# Varying a nanobody against oxygen-insensitive NADPH nitroreductase

The target is a bacterial oxygen-insensitive NADPH nitroreductase.

Target sequence: MIRDLVEKSRSFRGYDPSYRLTEPDLLELVDCARLTPSAMNRQPLKYYLAWEQEETATIQALTKWAGALQQVTLPHAGHYPPAFIVICQDIQISASLNAFLKDVGIAAQTMLLAAAEKGLGGCMVGNFVPESIREALGLPETLVPQLIVAVGKPDETVVLTGMPEDGSTAYYRDENDVHYVPKRPLAELVIPHTVVQAGADSRG

Starting nanobody sequence: QVQLVESGGGLVQVGGSLRLSCVVSGSNFSDSWVGWYRQAPGKRREMVADITDTGLAVYAGSVKGRFTISRDNAKKTSYLQMNNVKPEDTGVYYCRLFSDDDYWGQGTQVTVSS

In silico complex, binder last:
């Protein structure tokens, strides 16, 4: 069920080094993303698939992870993602990058949910220099990297938790390297309805 | 406040060399990535080179083999060594600090003359 997939689909920053992915594995994820909504149905996104060790090591070195965690380098050495999907906008289709940021998020989340269904997981990585990724991968200037999706077999524990007493939404880890992600309660997120009555606009 | 100050720009003859410096203050420089960008009149700002906190450098194809980016964490400074310069290297060169936020310097003019 969709709720189970959403609960399983965590941002994982540690992967089983013995579990490799291949091009067919990644194509299956992109095929799901291909069917998602696009603004004006323009479909300007293109997907670069990386699963060979040299290329994934390059992408790993050109991304920054887990900026909110102090004194921890993630992923841990030896536990890097075995695969990446680089979501690019093709500016020959549309040069308006901001107009398609929603498309990027929808596609990325769809791929991660599809990965979760297969017992895999991943992470959306936004902390990179787009031009550096493009140059390192030999991509033409018409393909602008927007978001990188790491994919693999997770080998860390990520736990959803309630909000701490101080109201912080910051994720954190304990001494056993368990990663905690606070979630706001449902009631906090739903905007209450107000009834506007006739004559209520009279001010005293 | 994070501040980036570029220096070393000026006039250089075709085939010559020039070294740009970018001094950064008010940040954790050692954890940041540093980039050099340039903008010629009437053109878009383009990446020239980028260097990660671990020293991995990436170059635009137009400068690869001619320019070298480096960093000195003790001095909170990045350098762009420009060798064998060409007329198309003319432009304003900007330092970029990529960290939690994105910071830019004011730029330094480089003019390549025949």

Every structure and every effect on binding described here is predicted by computation rather than measured.

## Round 1: W33E

The W33E change seems to hurt predicted binding badly, and the starting design remains the reference against which changes are judged. In that design, Trp33 of the binder's CDR1 lies against target Leu62, Thr63, Lys64 and Val129, where a helix end meets neighbouring loops. With glutamate, the binder cannot be placed reliably. Plausibly, a small charged group is a poor substitute for a broad ring on this partly nonpolar surface.

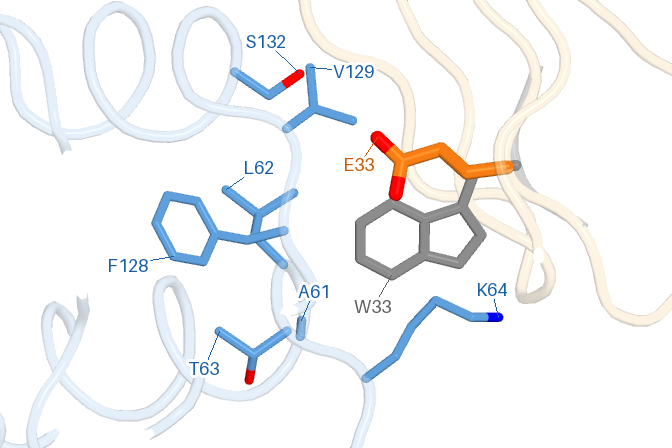
W33E laid onto the starting pose, with the old side chain gray, the new one orange, and target residues including Leu62, Lys64 and Val129 blue. The close-ups each come from a single predicted structure, whose polar contacts are dashed; a bond that most other predictions lack is treated as absent in the text.

## Round 2: D50F

D50F likely favors complex formation in the model, and the variant becomes the reference. Asp50, in the binder's CDR2, makes a hydrogen bond to target Ser132. Phenylalanine gives up that bond but rests against the same serine and reaches target Leu62 and Val129. Covering these nonpolar side chains appears to be worth more than the polar interaction.

The surroundings also adjust. Binder Trp33 gains target Phe128 and binder Val58 gains target Ala136, while binder Phe98 loses target Asn127 and Phe128.

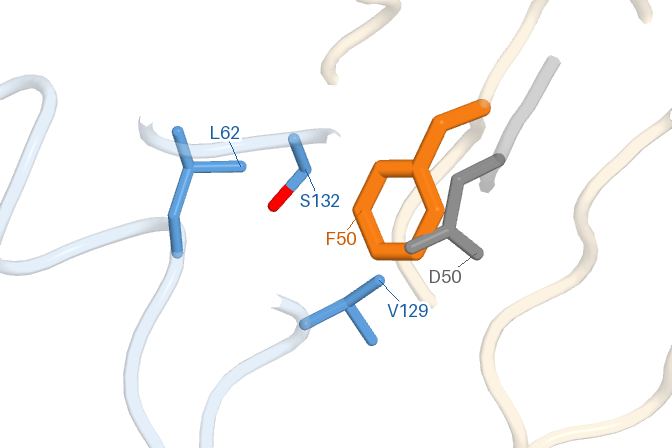
D50F with target Leu62, Val129 and Ser132.

## Round 3: D100H

In the D100H variant, the binder's predicted hold on the target is essentially unchanged, and the change is not kept. Neither aspartate nor histidine at this CDR3 position maintains contact with the target, which may be why removing the charge and adding a ring matters so little here.

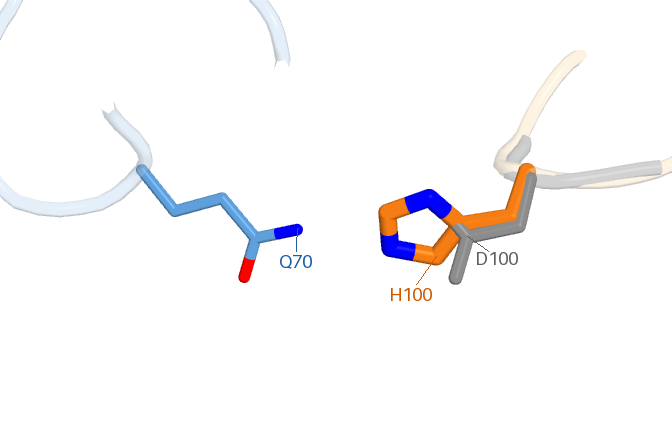
D100H with target Gln70.

## Round 4: D31E

Given D31E, the variant is expected to roughly equal the reference in binding the target, so Asp31 stays. This CDR1 residue forms a hydrogen bond to target Lys64 through the backbone, and glutamate does the same. A main-chain bond can be largely indifferent to an extra methylene in the side chain.

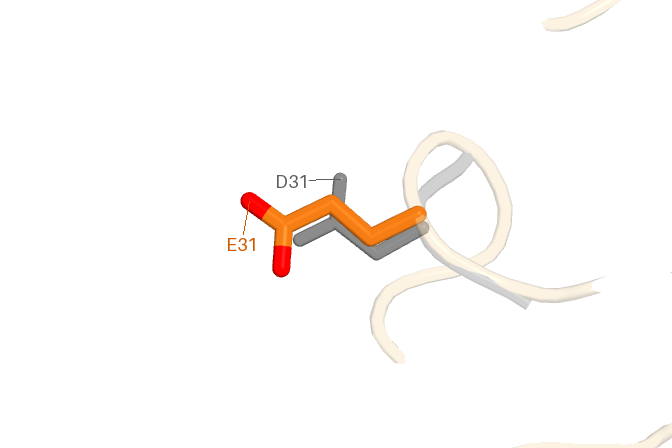
D31E, with no target residue near enough to be drawn.

## Round 5: V58L

The V58L change seems to weaken modelled binding and is set aside. Val58, in the binder's CDR2, sits against the helical target residues Leu62, Ser132, Glu135 and Ala136. Leucine keeps all but Glu135, and binder Phe50 loses its contact with target Leu62. Both side chains are nonpolar, so shape is the probable difficulty: the longer leucine may disturb the fit of its aromatic neighbour.

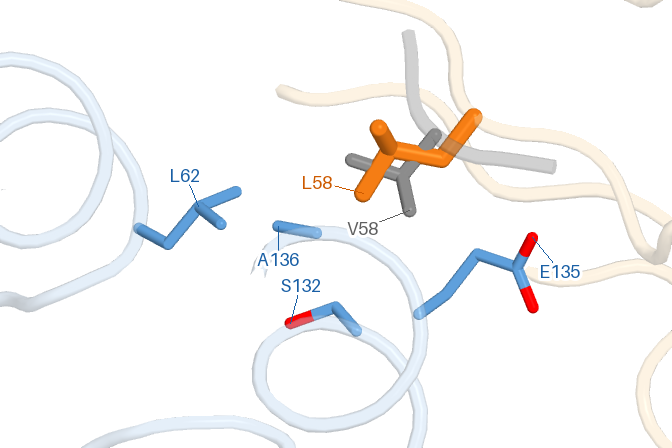
V58L with target Leu62, Ser132, Glu135 and Ala136.

## Round 6: T54D

T54D is predicted to leave complex formation more or less unaffected, and the reference stands. Although position 54 belongs to the binder's CDR2, neither threonine nor aspartate there engages the target persistently. The added charge apparently finds nothing to attract or repel.

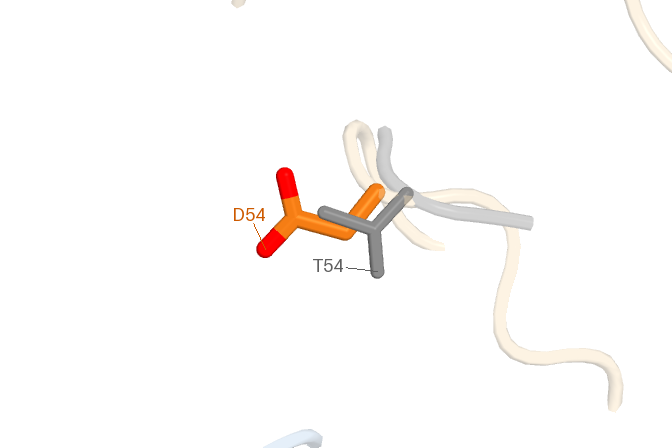
T54D, with no target residue within drawing range.

## Round 7: W33I/F50D

In the W33I/F50D variant, the binder's computed hold on the target is far weaker, and neither change is kept. Binder Ile33 still meets target Leu62 and Lys64, but lacks the tryptophan's contacts with Thr63, Phe128 and Val129. The restored binder Asp50 recovers its hydrogen bond to target Ser132 at the expense of the phenylalanine's packing.

Elsewhere, binder Leu56 gains target Thr58, binder Phe98 regains target Asn127 and Phe128, and the like charges of binder Glu46 and target Glu141 separate. These shifts evidently do not compensate. Round 2 suggests that reverting position 50 accounts for some of the loss, but the cost of W33I is not isolated.

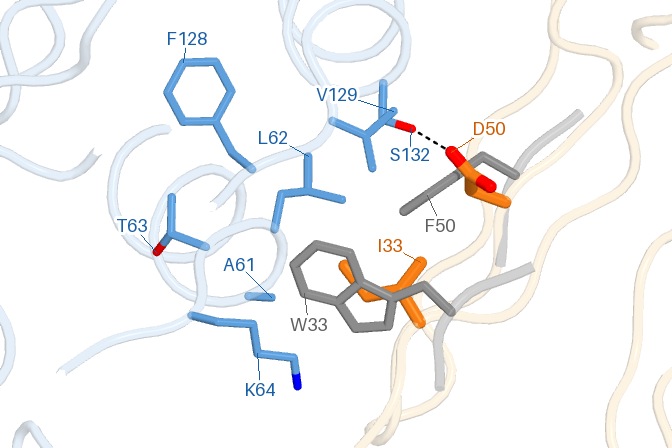
W33I/F50D with target residues including Leu62, Lys64, Val129 and Ser132.

## Round 8: R96E

Given R96E, the variant is expected to fall short of the reference in binding the target, and Arg96 is retained. This CDR3 arginine forms a salt bridge with target Glu131 in the starting design, though it only grazes that residue in the reference. Glutamate makes no lasting target contact, and binder Val58 loses target Ser132. Because charges act at a distance, the reversal may turn a residual attraction to target Glu131 into repulsion.

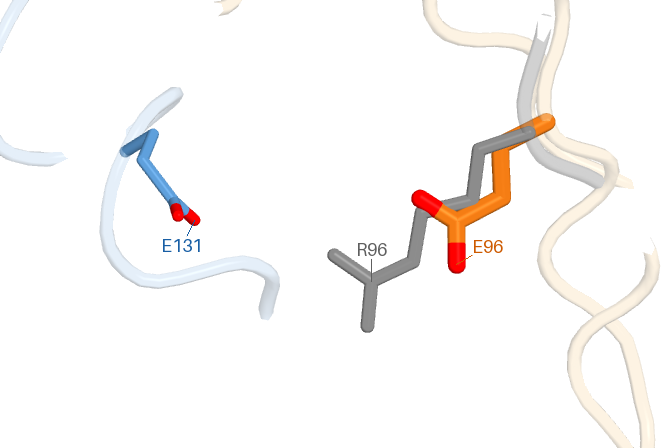
R96E with target Glu131.

## Round 9: D31Q/W33E

Together, the D31Q/W33E changes seem to damage predicted binding severely, and both are discarded. In the reference, binder Asp31 has its backbone hydrogen bond to target Lys64, and binder Trp33 spans target Leu62, Thr63, Lys64, Phe128 and Val129. The variant has no dependable bound arrangement from which to read contacts. W33E is the likelier cause, since it behaves similarly alone in round 1, while the effect of D31Q remains unknown.

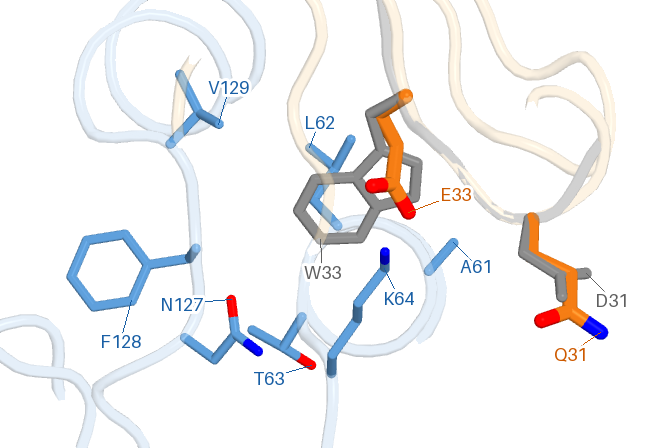
D31Q/W33E laid onto the reference pose, with target residues including Leu62, Lys64, Asn127 and Val129.

## Round 10: W33L/F50L

W33L/F50L is predicted to disfavor complex formation strongly, so the reference is unchanged. The rings of binder Trp33 and Phe50 both bear on target Leu62 and Val129. With leucines in their place, the binder's position becomes uncertain. Nonpolar character alone therefore looks insufficient, and the size or flat face of a ring may be needed at one or both sites.

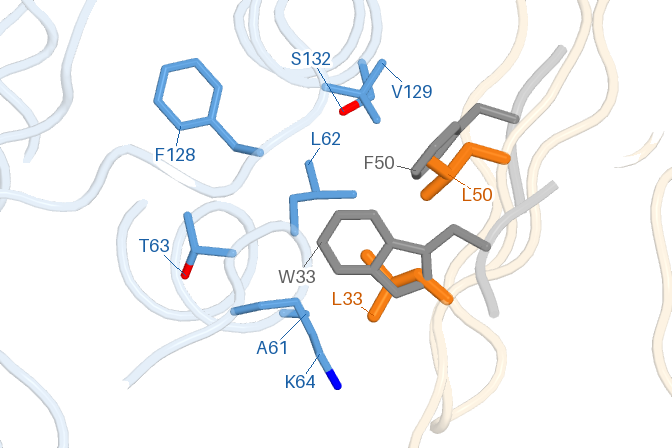
W33L/F50L with target residues including Leu62, Lys64, Val129 and Ser132.

## Round 11: F98L

In the F98L variant, the binder's modelled grip on the target is weaker, and Phe98 stays. Both phenylalanine and leucine at this CDR3 position touch target Val129, so the contacts do not explain the difference. The ring may simply cover the valine more fully.

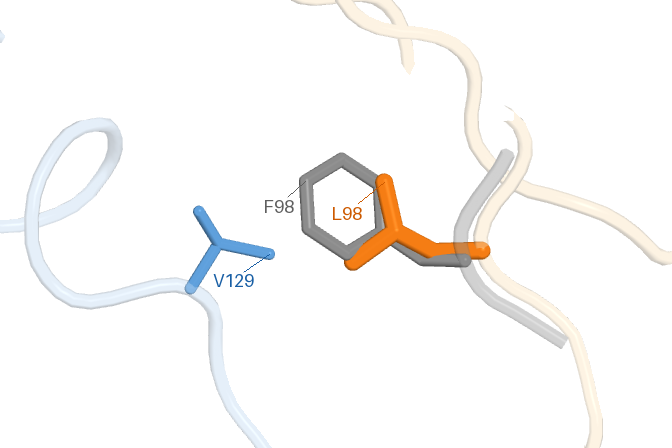
F98L with target Val129.

## Round 12: V58K

Given V58K, the variant is expected to bind far less well than the reference, and it is dropped. Binder Val58 fits among target Leu62, Ser132, Glu135 and Ala136, whereas the lysine variant yields no trustworthy placement. Lysine could in principle pair with target Glu135, but a long charged chain probably cannot be accommodated beside the leucine and alanine. Together with V58L, this points to a site suited to a compact nonpolar residue.

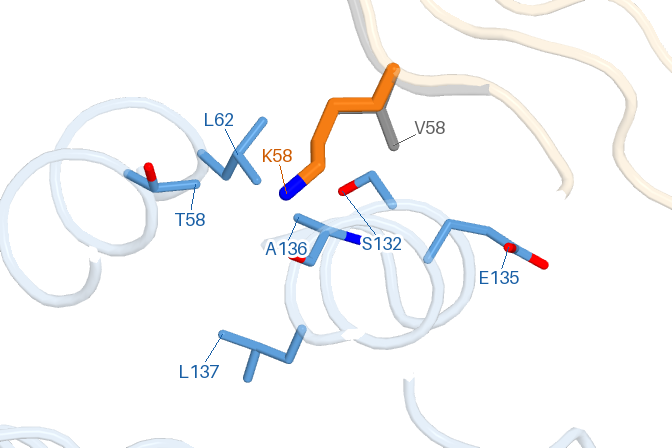
V58K laid onto the reference pose, with target residues including Leu62, Ser132, Glu135 and Ala136.

## Round 13: W33F

The W33F change seems to help predicted binding, and it joins D50F in a new reference. Binder Phe33 keeps target Leu62 and Lys64 while giving up the tryptophan's contacts with Thr63, Phe128 and Val129. Binder Phe98 now reaches target Lys64, Asn127 and Phe128, although binder Val58 loses target Ser132.

The smaller ring may preserve an aromatic face while letting CDR3 settle against the target loops. Isoleucine at binder position 33 touches the same target residues in round 7, yet that variant fares poorly. It also lacks Phe50, so the comparison is consistent with a preference for a ring at 33 without proving one.

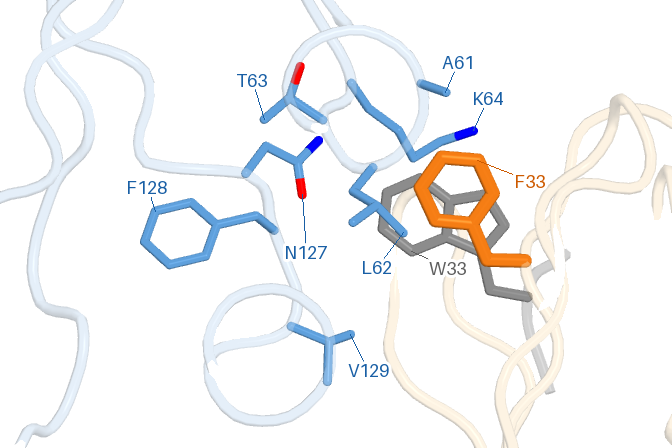
W33F with target residues including Leu62, Lys64, Asn127 and Phe128.

## Round 14: Y59W

Y59W likely makes little difference to computed complex formation and is not carried forward. Tyr59, in the binder's CDR2, only brushes target Glu135, and tryptophan does no more. A larger ring at this margin apparently finds no further surface to cover.

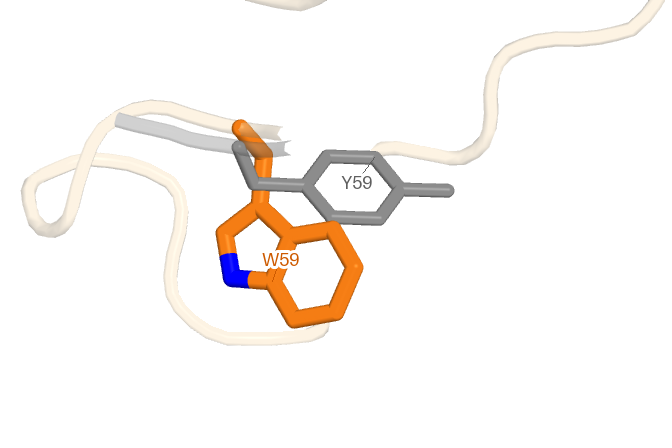
Y59W, with no target residue close enough to appear.

## Round 15: S32Y/D100H

In the S32Y/D100H variant, the binder's predicted hold on the target is stronger, and both changes enter the reference. In CDR1, Ser32 has only glancing contact with target Lys64, and Tyr32 has no stable target partner. In CDR3, where Asp100 is unengaged, His100 lies against target Lys64 and Gly67 and forms a hydrogen bond to target Asn127. Binder Asp53 gains a salt bridge with target Lys64 as binder Phe98 leaves that lysine, and binder Ser99 adds a backbone hydrogen bond to target Asn127.

Although histidine makes new contacts, D100H alone is neutral in round 3, when the binder still has Ser32 and Trp33. Tyr32, Phe33 or both may help position the loops so that it can engage. Neither change in this pair can be given sole credit.

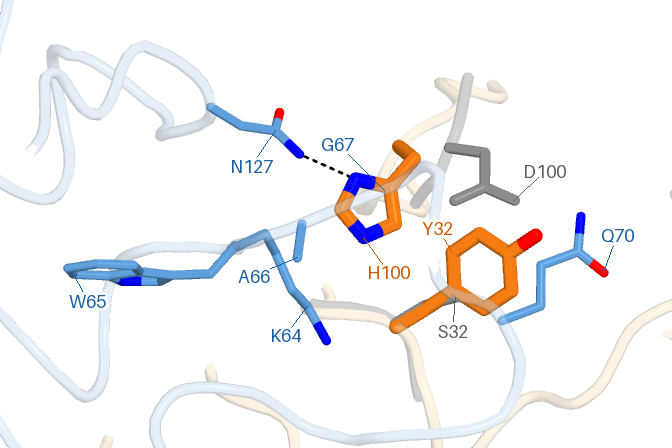
S32Y/D100H with target residues including Lys64, Gly67 and Asn127.

## Round 16: F50E

Given F50E, the variant is expected to fall far short of the reference in binding the target, and Phe50 is retained. Binder Glu50 still touches target Val129 and forms a hydrogen bond to target Ser132, but no longer covers target Leu62. Binder Phe33 also loses a contact with target Thr63 that it makes in the current reference. As with aspartate here, a bond to serine seems poor compensation for placing a carboxylate on a largely nonpolar patch.

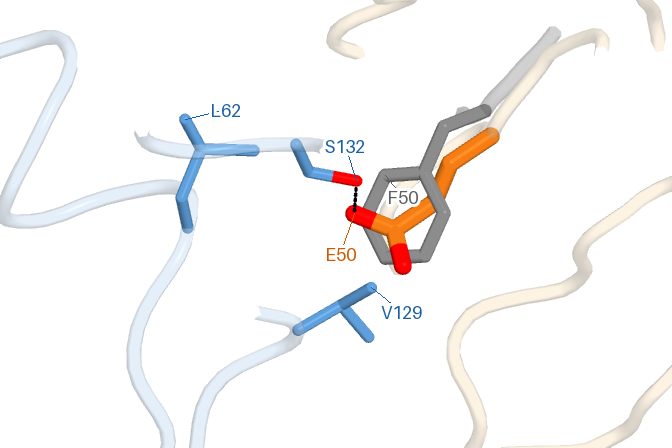
F50E with target Leu62, Val129 and Ser132.

## The final design: S32Y/W33F/D50F/D100H

The best design overall is the reference established in round 15. It is predicted to bind far better than the starting nanobody, and its interface is modelled with confidence.

Final sequence: QVQLVESGGGLVQVGGSLRLSCVVSGSNFSDYFVGWYRQAPGKRREMVAFITDTGLAVYAGSVKGRFTISRDNAKKTSYLQMNNVKPEDTGVYYCRLFSHDDYWGQGTQVTVSS

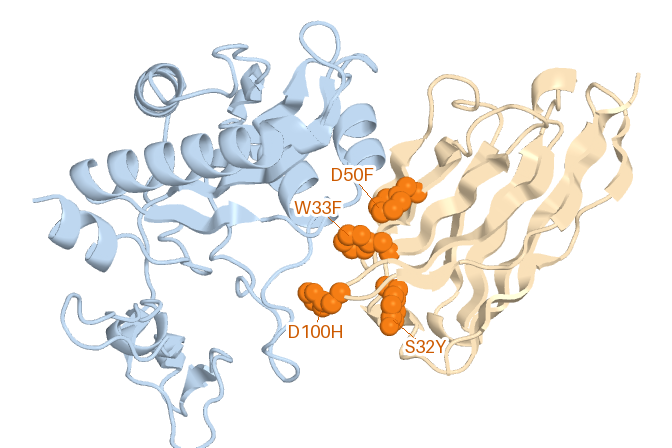
The whole final complex, with the target pale blue, the binder pale orange and the side chains that differ from the start shown as orange spheres.

## What this target wants from a binder

The predictions favor an aromatic core over target Leu62, Lys64 and the loop from Asn127 to Val129, supplied by binder positions 33, 50 and 98. Phenylalanine is the best residue tried at each, even against the larger tryptophan at 33. Beside this core, a compact valine at binder position 58 suits the helical surface at target Leu62, Glu135 and Ala136. Binder Met47, Thr52 and Leu56 add packing, though their preferences are untested.

Around the core, the favored design makes polar links to target Lys64 through binder Asp53 and the backbone at 31, and to target Asn127 through binder His100 and the backbone at 99. The benefit of His100 is seen only alongside Tyr32 and Phe33. Near target Glu131, arginine is preferred to glutamate at binder position 96.

The predictions argue against acidic residues at binder positions 33, 50 and 96, longer or charged side chains at 58, and exchanging the core rings for aliphatic groups. The single changes tried at 31, 54 and 59, where side chains have little contact with the target, are tolerated but bring no expected gain.